Substitutions in a nanobody against a DUF2007 domain-containing protein

An aspartate near the end of a target helix gives this site its character. In the starting design it draws a lysine and a threonine from the binder, while more acids line the same helix, with small and greasy residues between them. The target is a DUF2007 domain-containing protein from Spirochaetota, and the binder is a nanobody, a single antibody domain that reaches its target mostly through three loops, CDR1 to CDR3. The structures and the binding outcomes described here are all computational predictions; none was measured in a laboratory.

Target sequence: MKTIYSSAFQDDAVVLLSLLHSAGIEGAIMADKMHSMNPLFSFSSMGFDIIVPDEAEEDALALAKDYRERKIKNHP
Starting nanobody: QVQLVESGGGLVRTGGSLRLSCAASGSLSGVKPMKWYRQAPGLQREWIATILRNGFTDYASSVEGRFTGSRENEETVYLYLNNLEPEDTAVYYCEVYDLETDIDYWGQGTQVTVSS

Predicted complex (target, then binder):
């Protein structure tokens, strides 16, 4: 399993997960959050991570890049 | 080393159609997601379509409903351009990202010109 997207917002992660599922990519949201202020040595947690099977990583990353670009363009 | 070659561009009237091809060769290890971009004179390069390894295709809103991407085989994808408008005039590029090396590969582009 590989993490391909992280978001502070559950609804953001849910939208991308829906796109992945429509493309036939198995994925799940991990709601495991580490805050940079306290947690033992975690520096990158944003609240909601999307994980995919290793064999789907390349396709999932491609869609995640498109999704980020589309989101920034529409809602900066 | 990876080489991408786009083809199928040309001059067409408003409302016309074209089929673009992108063929990848070289050291790619299997099927990769492939993307289409375009760049009109004086504008920034714009993402327009992504074609996944499994054939799933996603589109920018500016072209959705008019353009259709498809995968022919492991190294070749098409982009069907329909109901073309003068605003679609641009050089069209394909792109492949190599996850292992973190290198973006780009083709040289194919010119599409849409006349009134």
């Amino acid at each position: 399993m590989k993490t391909i997207y992280s978001s502070a917002f559950q609804d953001d992660a849910v939208v991308l997960l829906s796109l992945l599922h429509s493309a036939g990519i198995e994925g799940a949201i991990m709601a495991d959050k580490m805050h940079s202020m306290n947690p033992l040595f975690s520096f990158s947690s944003m609240g909601f991570d999307i994980i995919v099977p290793d064999e789907a990583e390349e396709d999932a990353l491609a869609l995640a890049k498109d999704y980020r670009e589309r989101k920034i363009k529409n809602h900066p | 080393q990876v080489q991408l070659v786009e083809s199928g561009g040309g001059l067409v009237r408003t409302g016309g159609s074209l089929r673009l091809s992108c063929a990848a060769s070289g050291s790619l290890s299997g099927v990769k997601p492939m993307k289409w971009y375009r760049q009109a004179p004086g504008l920034q390069r714009e993402w327009i379509a992504t074609i996944l390894r499994n054939g799933f295709t996603d589109y920018a809103s500016s072209v959705e409903g008019r353009f259709t991407g498809s995968r022919e085989n492991e190294e070749t994808v098409y982009l069907y351009l329909n109901n073309l408008e003068p605003e679609d005039t641009a050089v069209y590029y394909c792109e492949v990202y190599d996850l292992e090396t973190d290198i973006d590969y780009w083709g040289q582009g194919t010119q599409v010109t849409v006349s009134s």

Residues are numbered sequentially along each chain, not by an antibody scheme. The aspartate is target D66. In the starting model, binder K35 formed a salt bridge with it and T50 a hydrogen bond. Binder P33, L52 and L99 packed along the helix that carries E57, E58, D59, L61, A62 and L63, while N54 and F56 reached L19, S22 and A23. Each candidate below altered the incumbent, the best design so far.

1. The first candidate combined P33H in CDR1 with L52V and D58Q in CDR2. It ranked far worse, and the starting design remained the incumbent. P33 had packed on target E58, D59 and A62, L52 on D59 and L63, and D58 had paired with R70 while lying near the like-charged D66. The model found no reliable placement for the variant, so its new contacts cannot be read. The shorter V52 may have filled the greasy patch less well, but the three effects cannot be separated.

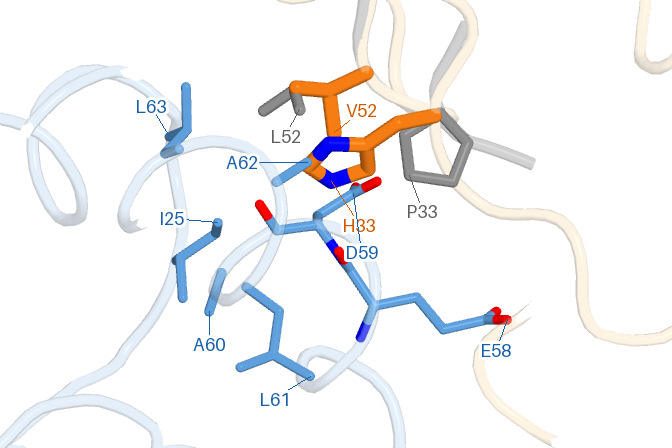
P33H and L52V laid onto the earlier design's pose, with old side chains gray, new ones orange and target residues, including E58, D59 and A62, blue. These views use one predicted model apiece and draw its polar contacts as dashes; the discussion ignores those that don't recur across predictions.

2. P33Y, L52E and R53N came next, spanning CDR1 and CDR2. Predicted affinity decreased greatly, and the incumbent stood. R53 had packed on target D59, bonded through its side chain to the backbone of E55, and bonded through its own backbone to D59. Again no dependable pose emerged. One plausible cost is E52, which would place a negative charge where L52 had packed beside D59, though no single substitution can be blamed.

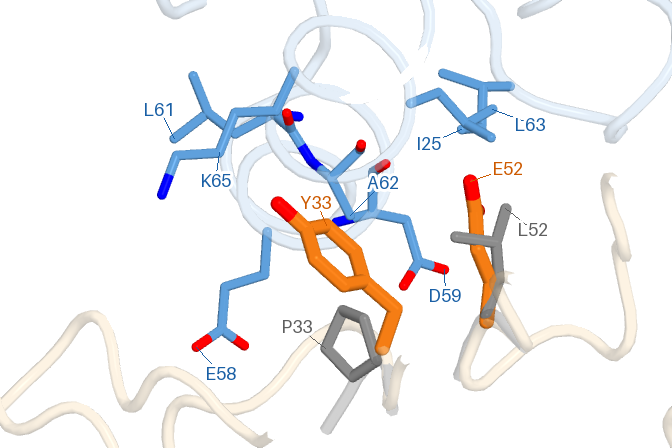
P33Y and L52E laid onto the earlier design's pose, near target E58, D59, A62 and L63.

3. The third candidate carried P33A, D58E and Y59W. Its predicted affinity was about the same, so the incumbent was kept. A33 made only slight contact with target D59 and A62, and W59 found no lasting partner. E58 behaved as D58 had, pairing with R70 while sitting near D66, probably because the two side chains carry the same charge.

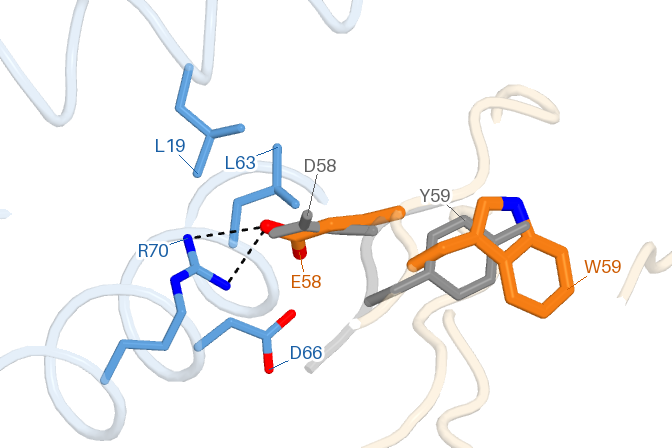
D58E and Y59W near target L63, D66 and R70.

4. F56I and D58M in CDR2 were joined by L99A in CDR3. This candidate ranked worse and was set aside. I56 kept target A23 but lost L19 and S22, M58 exchanged the R70 salt bridge for packing on A23 and L63, and A99 kept only a light touch on L61 where L99 had also covered E57 and E58. Lost side-chain bulk at 56 and 99 is a likely reason, with the shares unresolved.

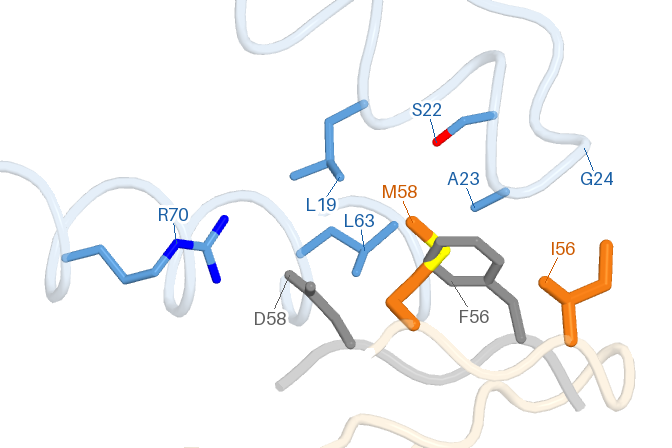
F56I and D58M near target S22, A23, L63 and R70.

5. T50H, N54I and F56V all fell in CDR2. The combination was predicted to diminish binding severely, leaving the incumbent in place. T50 had hydrogen-bonded to target D66, and the side chain of N54 to the backbone of A23. The model gave no trustworthy pose to show what replaced them. Isoleucine's side chain cannot form hydrogen bonds, so N54I probably gave up the A23 bond, but the other two changes may have mattered as much.

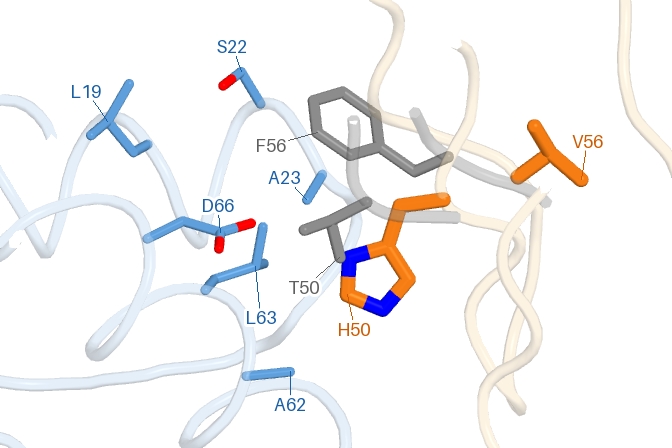
T50H and F56V near target S22, A23, L63 and D66.

6. F56I was then tried alone. It ranked worse, and the incumbent was unchanged. Isoleucine still packed on target A23 but no longer on L19 or S22, and new packing of D58 on L63 did not make up the difference. The smaller, non-aromatic side chain presumably covers less of this patch.

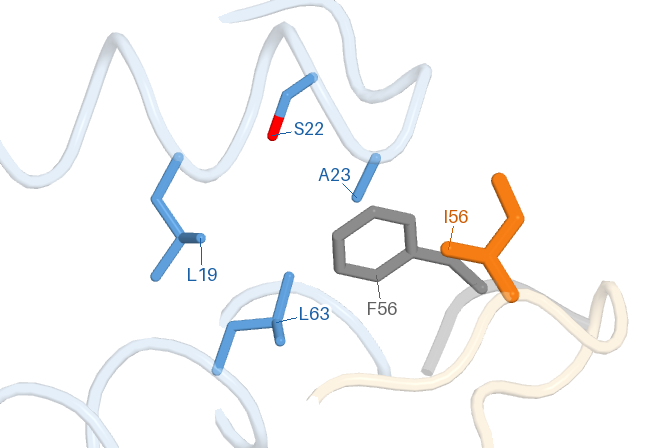
F56I near target L19, S22, A23 and L63.

7. The next candidate held T50R, F56P and L99V. It was expected to reduce affinity sharply and was not carried forward. The positions had supplied, in turn, a hydrogen bond to target D66, packing on L19, S22 and A23, and packing on E57, E58 and L61. No settled pose was available for comparison. Proline lacks phenylalanine's aromatic ring, which may account for part of the loss.

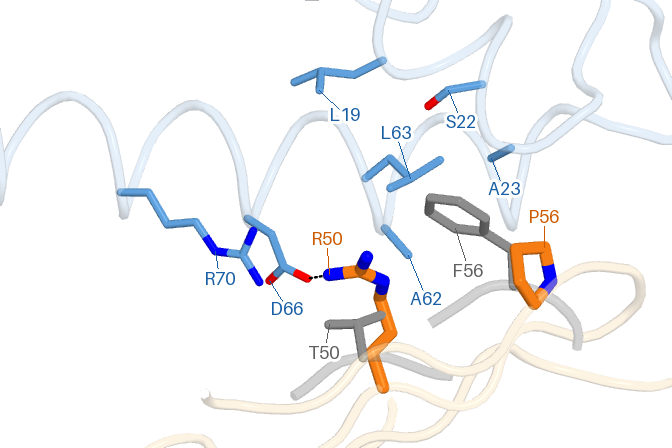
T50R and F56P near target S22, A23, D66 and R70.

8. L52I was combined with Y97Q and L99R in CDR3. Predicted binding barely moved, and the incumbent stayed. I52 kept the packing on target D59 and L63, Q97 was as idle as Y97 had been, and R99 held E58 and L61 but not E57. R53 gained a salt bridge with D59, while K35 lost its bond to the backbone of A62. Isoleucine is close to leucine in size and greasiness, which fits its unchanged contacts.

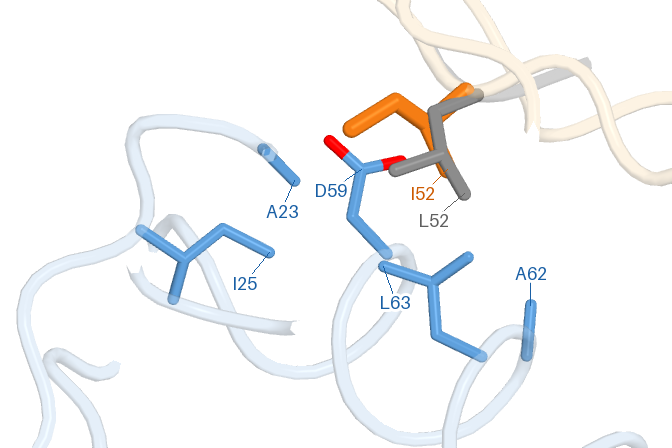
L52I near target D59, A62 and L63.

9. E100K reversed a charge in CDR3. The candidate ranked level with the incumbent, which was retained. Neither E100 nor K100 had a steady contact with the target, so a small effect is unsurprising.

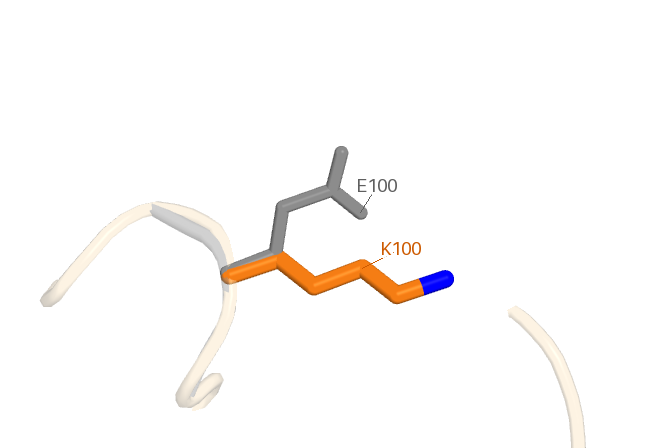
E100K, with no target residue close enough to be drawn.

10. Y97W and L99Y changed two CDR3 positions together. Predicted affinity increased, and this candidate became the incumbent. W97 packed on target L61 and K65, where Y97 had made no steady contact, while Y99 kept the packing of L99 on E57, E58 and L61. Elsewhere, R53 gained packing on E58 and W47 lost its hydrogen bond to D66. The larger aromatic surface at 97 is a reasonable explanation, although this pair does not separate it from Y99.

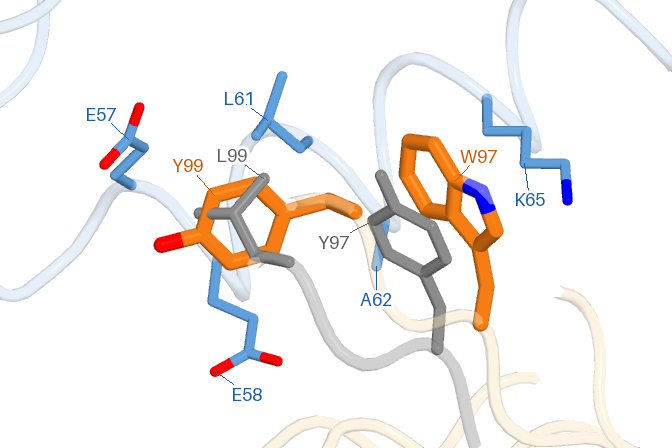
Y97W and L99Y near target E57, E58, L61 and K65.

11. K32R, in CDR1, was made on the new incumbent. It ranked about the same and was not adopted. Arginine kept the salt bridge with target E58 and added some packing on it. Since the positive charge was preserved, little change would be expected.

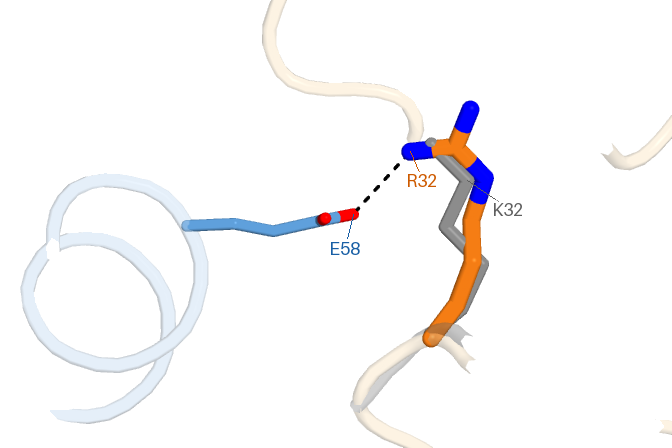
K32R beside target E58.

12. W97I altered one of the recently introduced CDR3 residues. The candidate ranked worse, and W97 stayed in the incumbent. I97 lost the packing on target L61 and made only faint contact with K65. Y99 also let go of E57, and R53 of E58. Isoleucine is smaller and not aromatic, which probably explains the lost coverage.

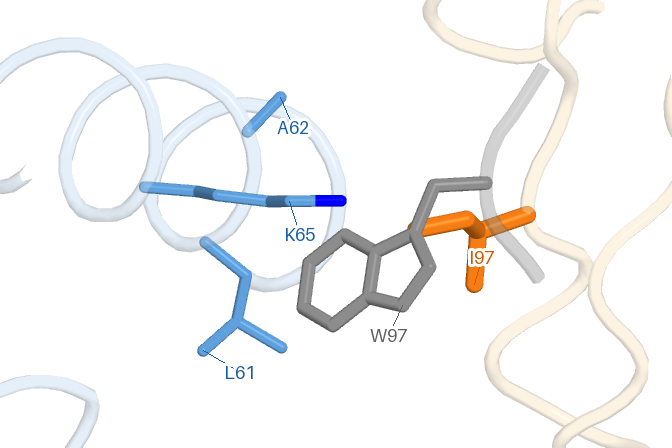
W97I near target L61, A62 and K65.

13. T50I and F56H were paired in CDR2. Binding was predicted to diminish, so the incumbent held. I50 packed on target L63 but lost the hydrogen bond to D66. H56 kept A23 and exchanged packing on S22 for a side-chain bond to its backbone. The salt bridges from D58 to R70 and from E95 to K65 also disappeared. Isoleucine's inability to bond with D66 may have contributed, but F56H was changed at the same time.

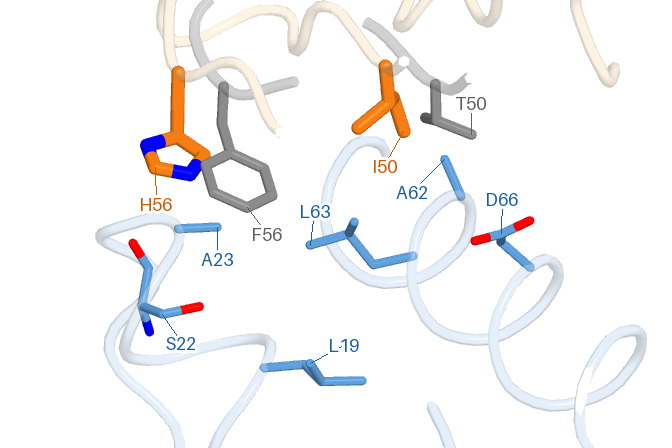
T50I and F56H near target S22, A23, L63 and D66.

14. F56Q was examined by itself. It ranked far worse and was rejected. Q56 still packed on target A23 but not on S22, and renewed packing of P33 on D59 brought no rescue. A polar side chain is probably a poor match for a spot where an aromatic ring had packed.

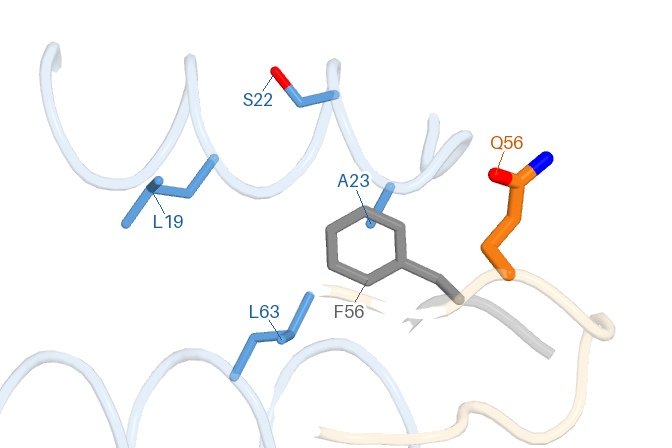
F56Q near target L19, S22, A23 and L63.

15. D58Y, also in CDR2, was the next single substitution. It was predicted to boost binding and became the incumbent. D58 had paired with target R70; Y58 instead packed on L63 and D66 and hydrogen-bonded to D66. This came despite the loss of K35's bond to the backbone of A62, Y37's bond to E69 and L52's packing on L63. Replacing an acid near D66 with a neutral aromatic residue that can hydrogen-bond plausibly explains the gain.

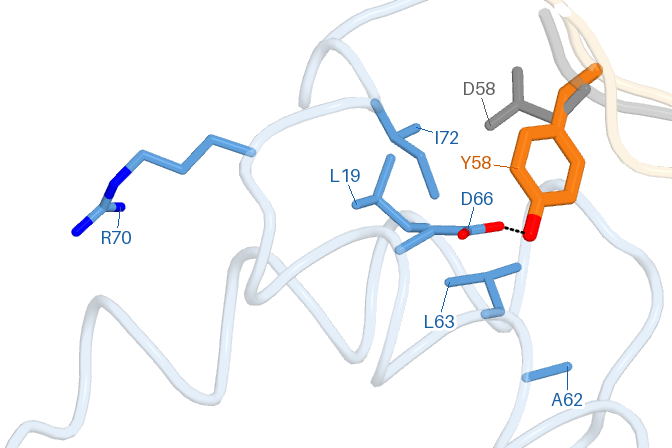
D58Y near target L63, D66, R70 and I72.

16. F56Q was tried again, now beside Y58. Predicted affinity again decreased greatly, and F56 remained. Q56 kept target A23 and lost S22. Y58 also gave up its packing on D66 and its hydrogen bond there, bonding to the backbone of A23 instead. The polar side chain seems no better suited to this spot in the new setting.

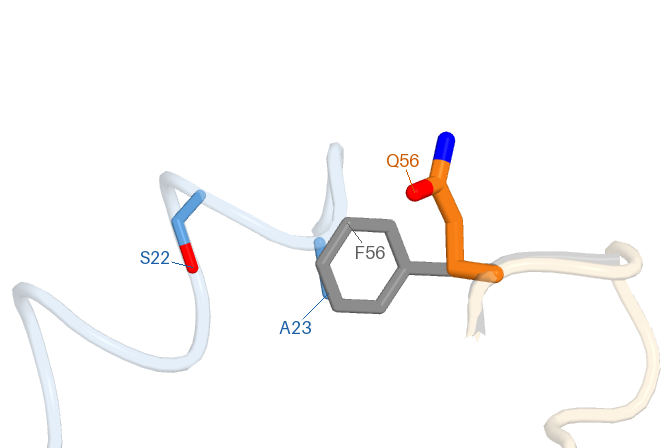
F56Q near target S22 and A23.

17. L28A, V31G and K32Y altered CDR1 together. The candidate ranked better and became the incumbent. Residue 28 had no steady contact before or after, residue 31 only brushed target E58 in both forms, and Y32 touched E58 lightly in place of K32's salt bridge. R53 also lost its bond to the backbone of E55. These contacts do not explain the improvement, and the three substitutions were never separated.

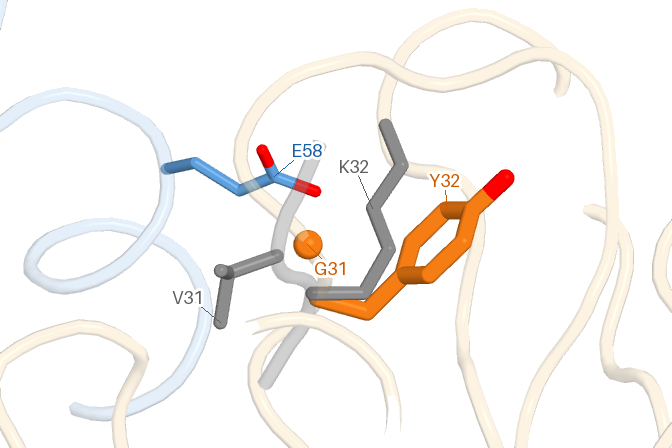
V31G and K32Y near target E58.

This last candidate is the overall best design, with predicted affinity far above that of the starting nanobody. It carries L28A, V31G, K32Y, D58Y, Y97W and L99Y.

Final nanobody: QVQLVESGGGLVRTGGSLRLSCAASGSASGGYPMKWYRQAPGLQREWIATILRNGFTYYASSVEGRFTGSRENEETVYLYLNNLEPEDTAVYYCEVWDYETDIDYWGQGTQVTVSS

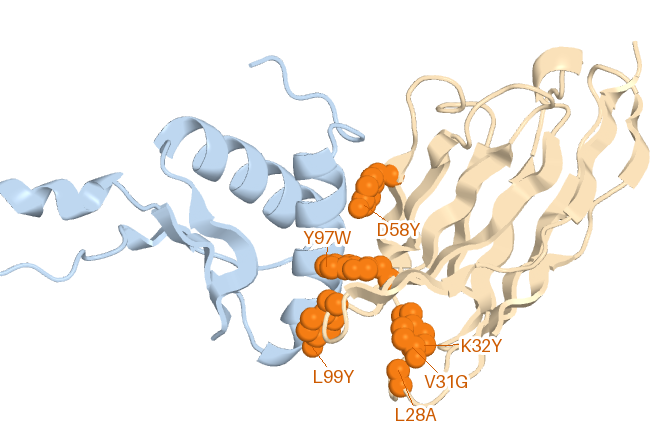
The whole final complex, with the target pale blue, the binder pale orange and the side chains that differ from the start shown as orange spheres.

What this target wants from a binder

The predictions favor an aromatic CDR2 contact at 56, where F56 packs on target S22 and A23. Isoleucine alone ranked worse and glutamine far worse in two settings; valine, proline and histidine appeared only in losing combinations. At 58 they favor tyrosine, which packs on L63, D66 and I72 and hydrogen-bonds to D66. Glutamate matched aspartate in a mixed candidate, so another acid offers no evident advantage.

In CDR3, tryptophan at 97 is favored for its cover of L61 and K65, and isoleucine there is best avoided. Y99 packs on E57, E58 and L61 and hydrogen-bonds to E57, but its own contribution is untested.

Around the acids, the final model uses K35 and T50 at D66, R53 at E58 and D59, and N54 at the backbone of A23. Keeping these charged and polar groups is sensible, though K35 was never varied and the others changed only in combinations. The same caution covers P33 and L52: a compact residue at 33 and a greasy one at 52 fit the results without being proved necessary. In CDR1, a positive charge at 32 appears dispensable in the company of A28 and G31, for reasons the contacts leave open.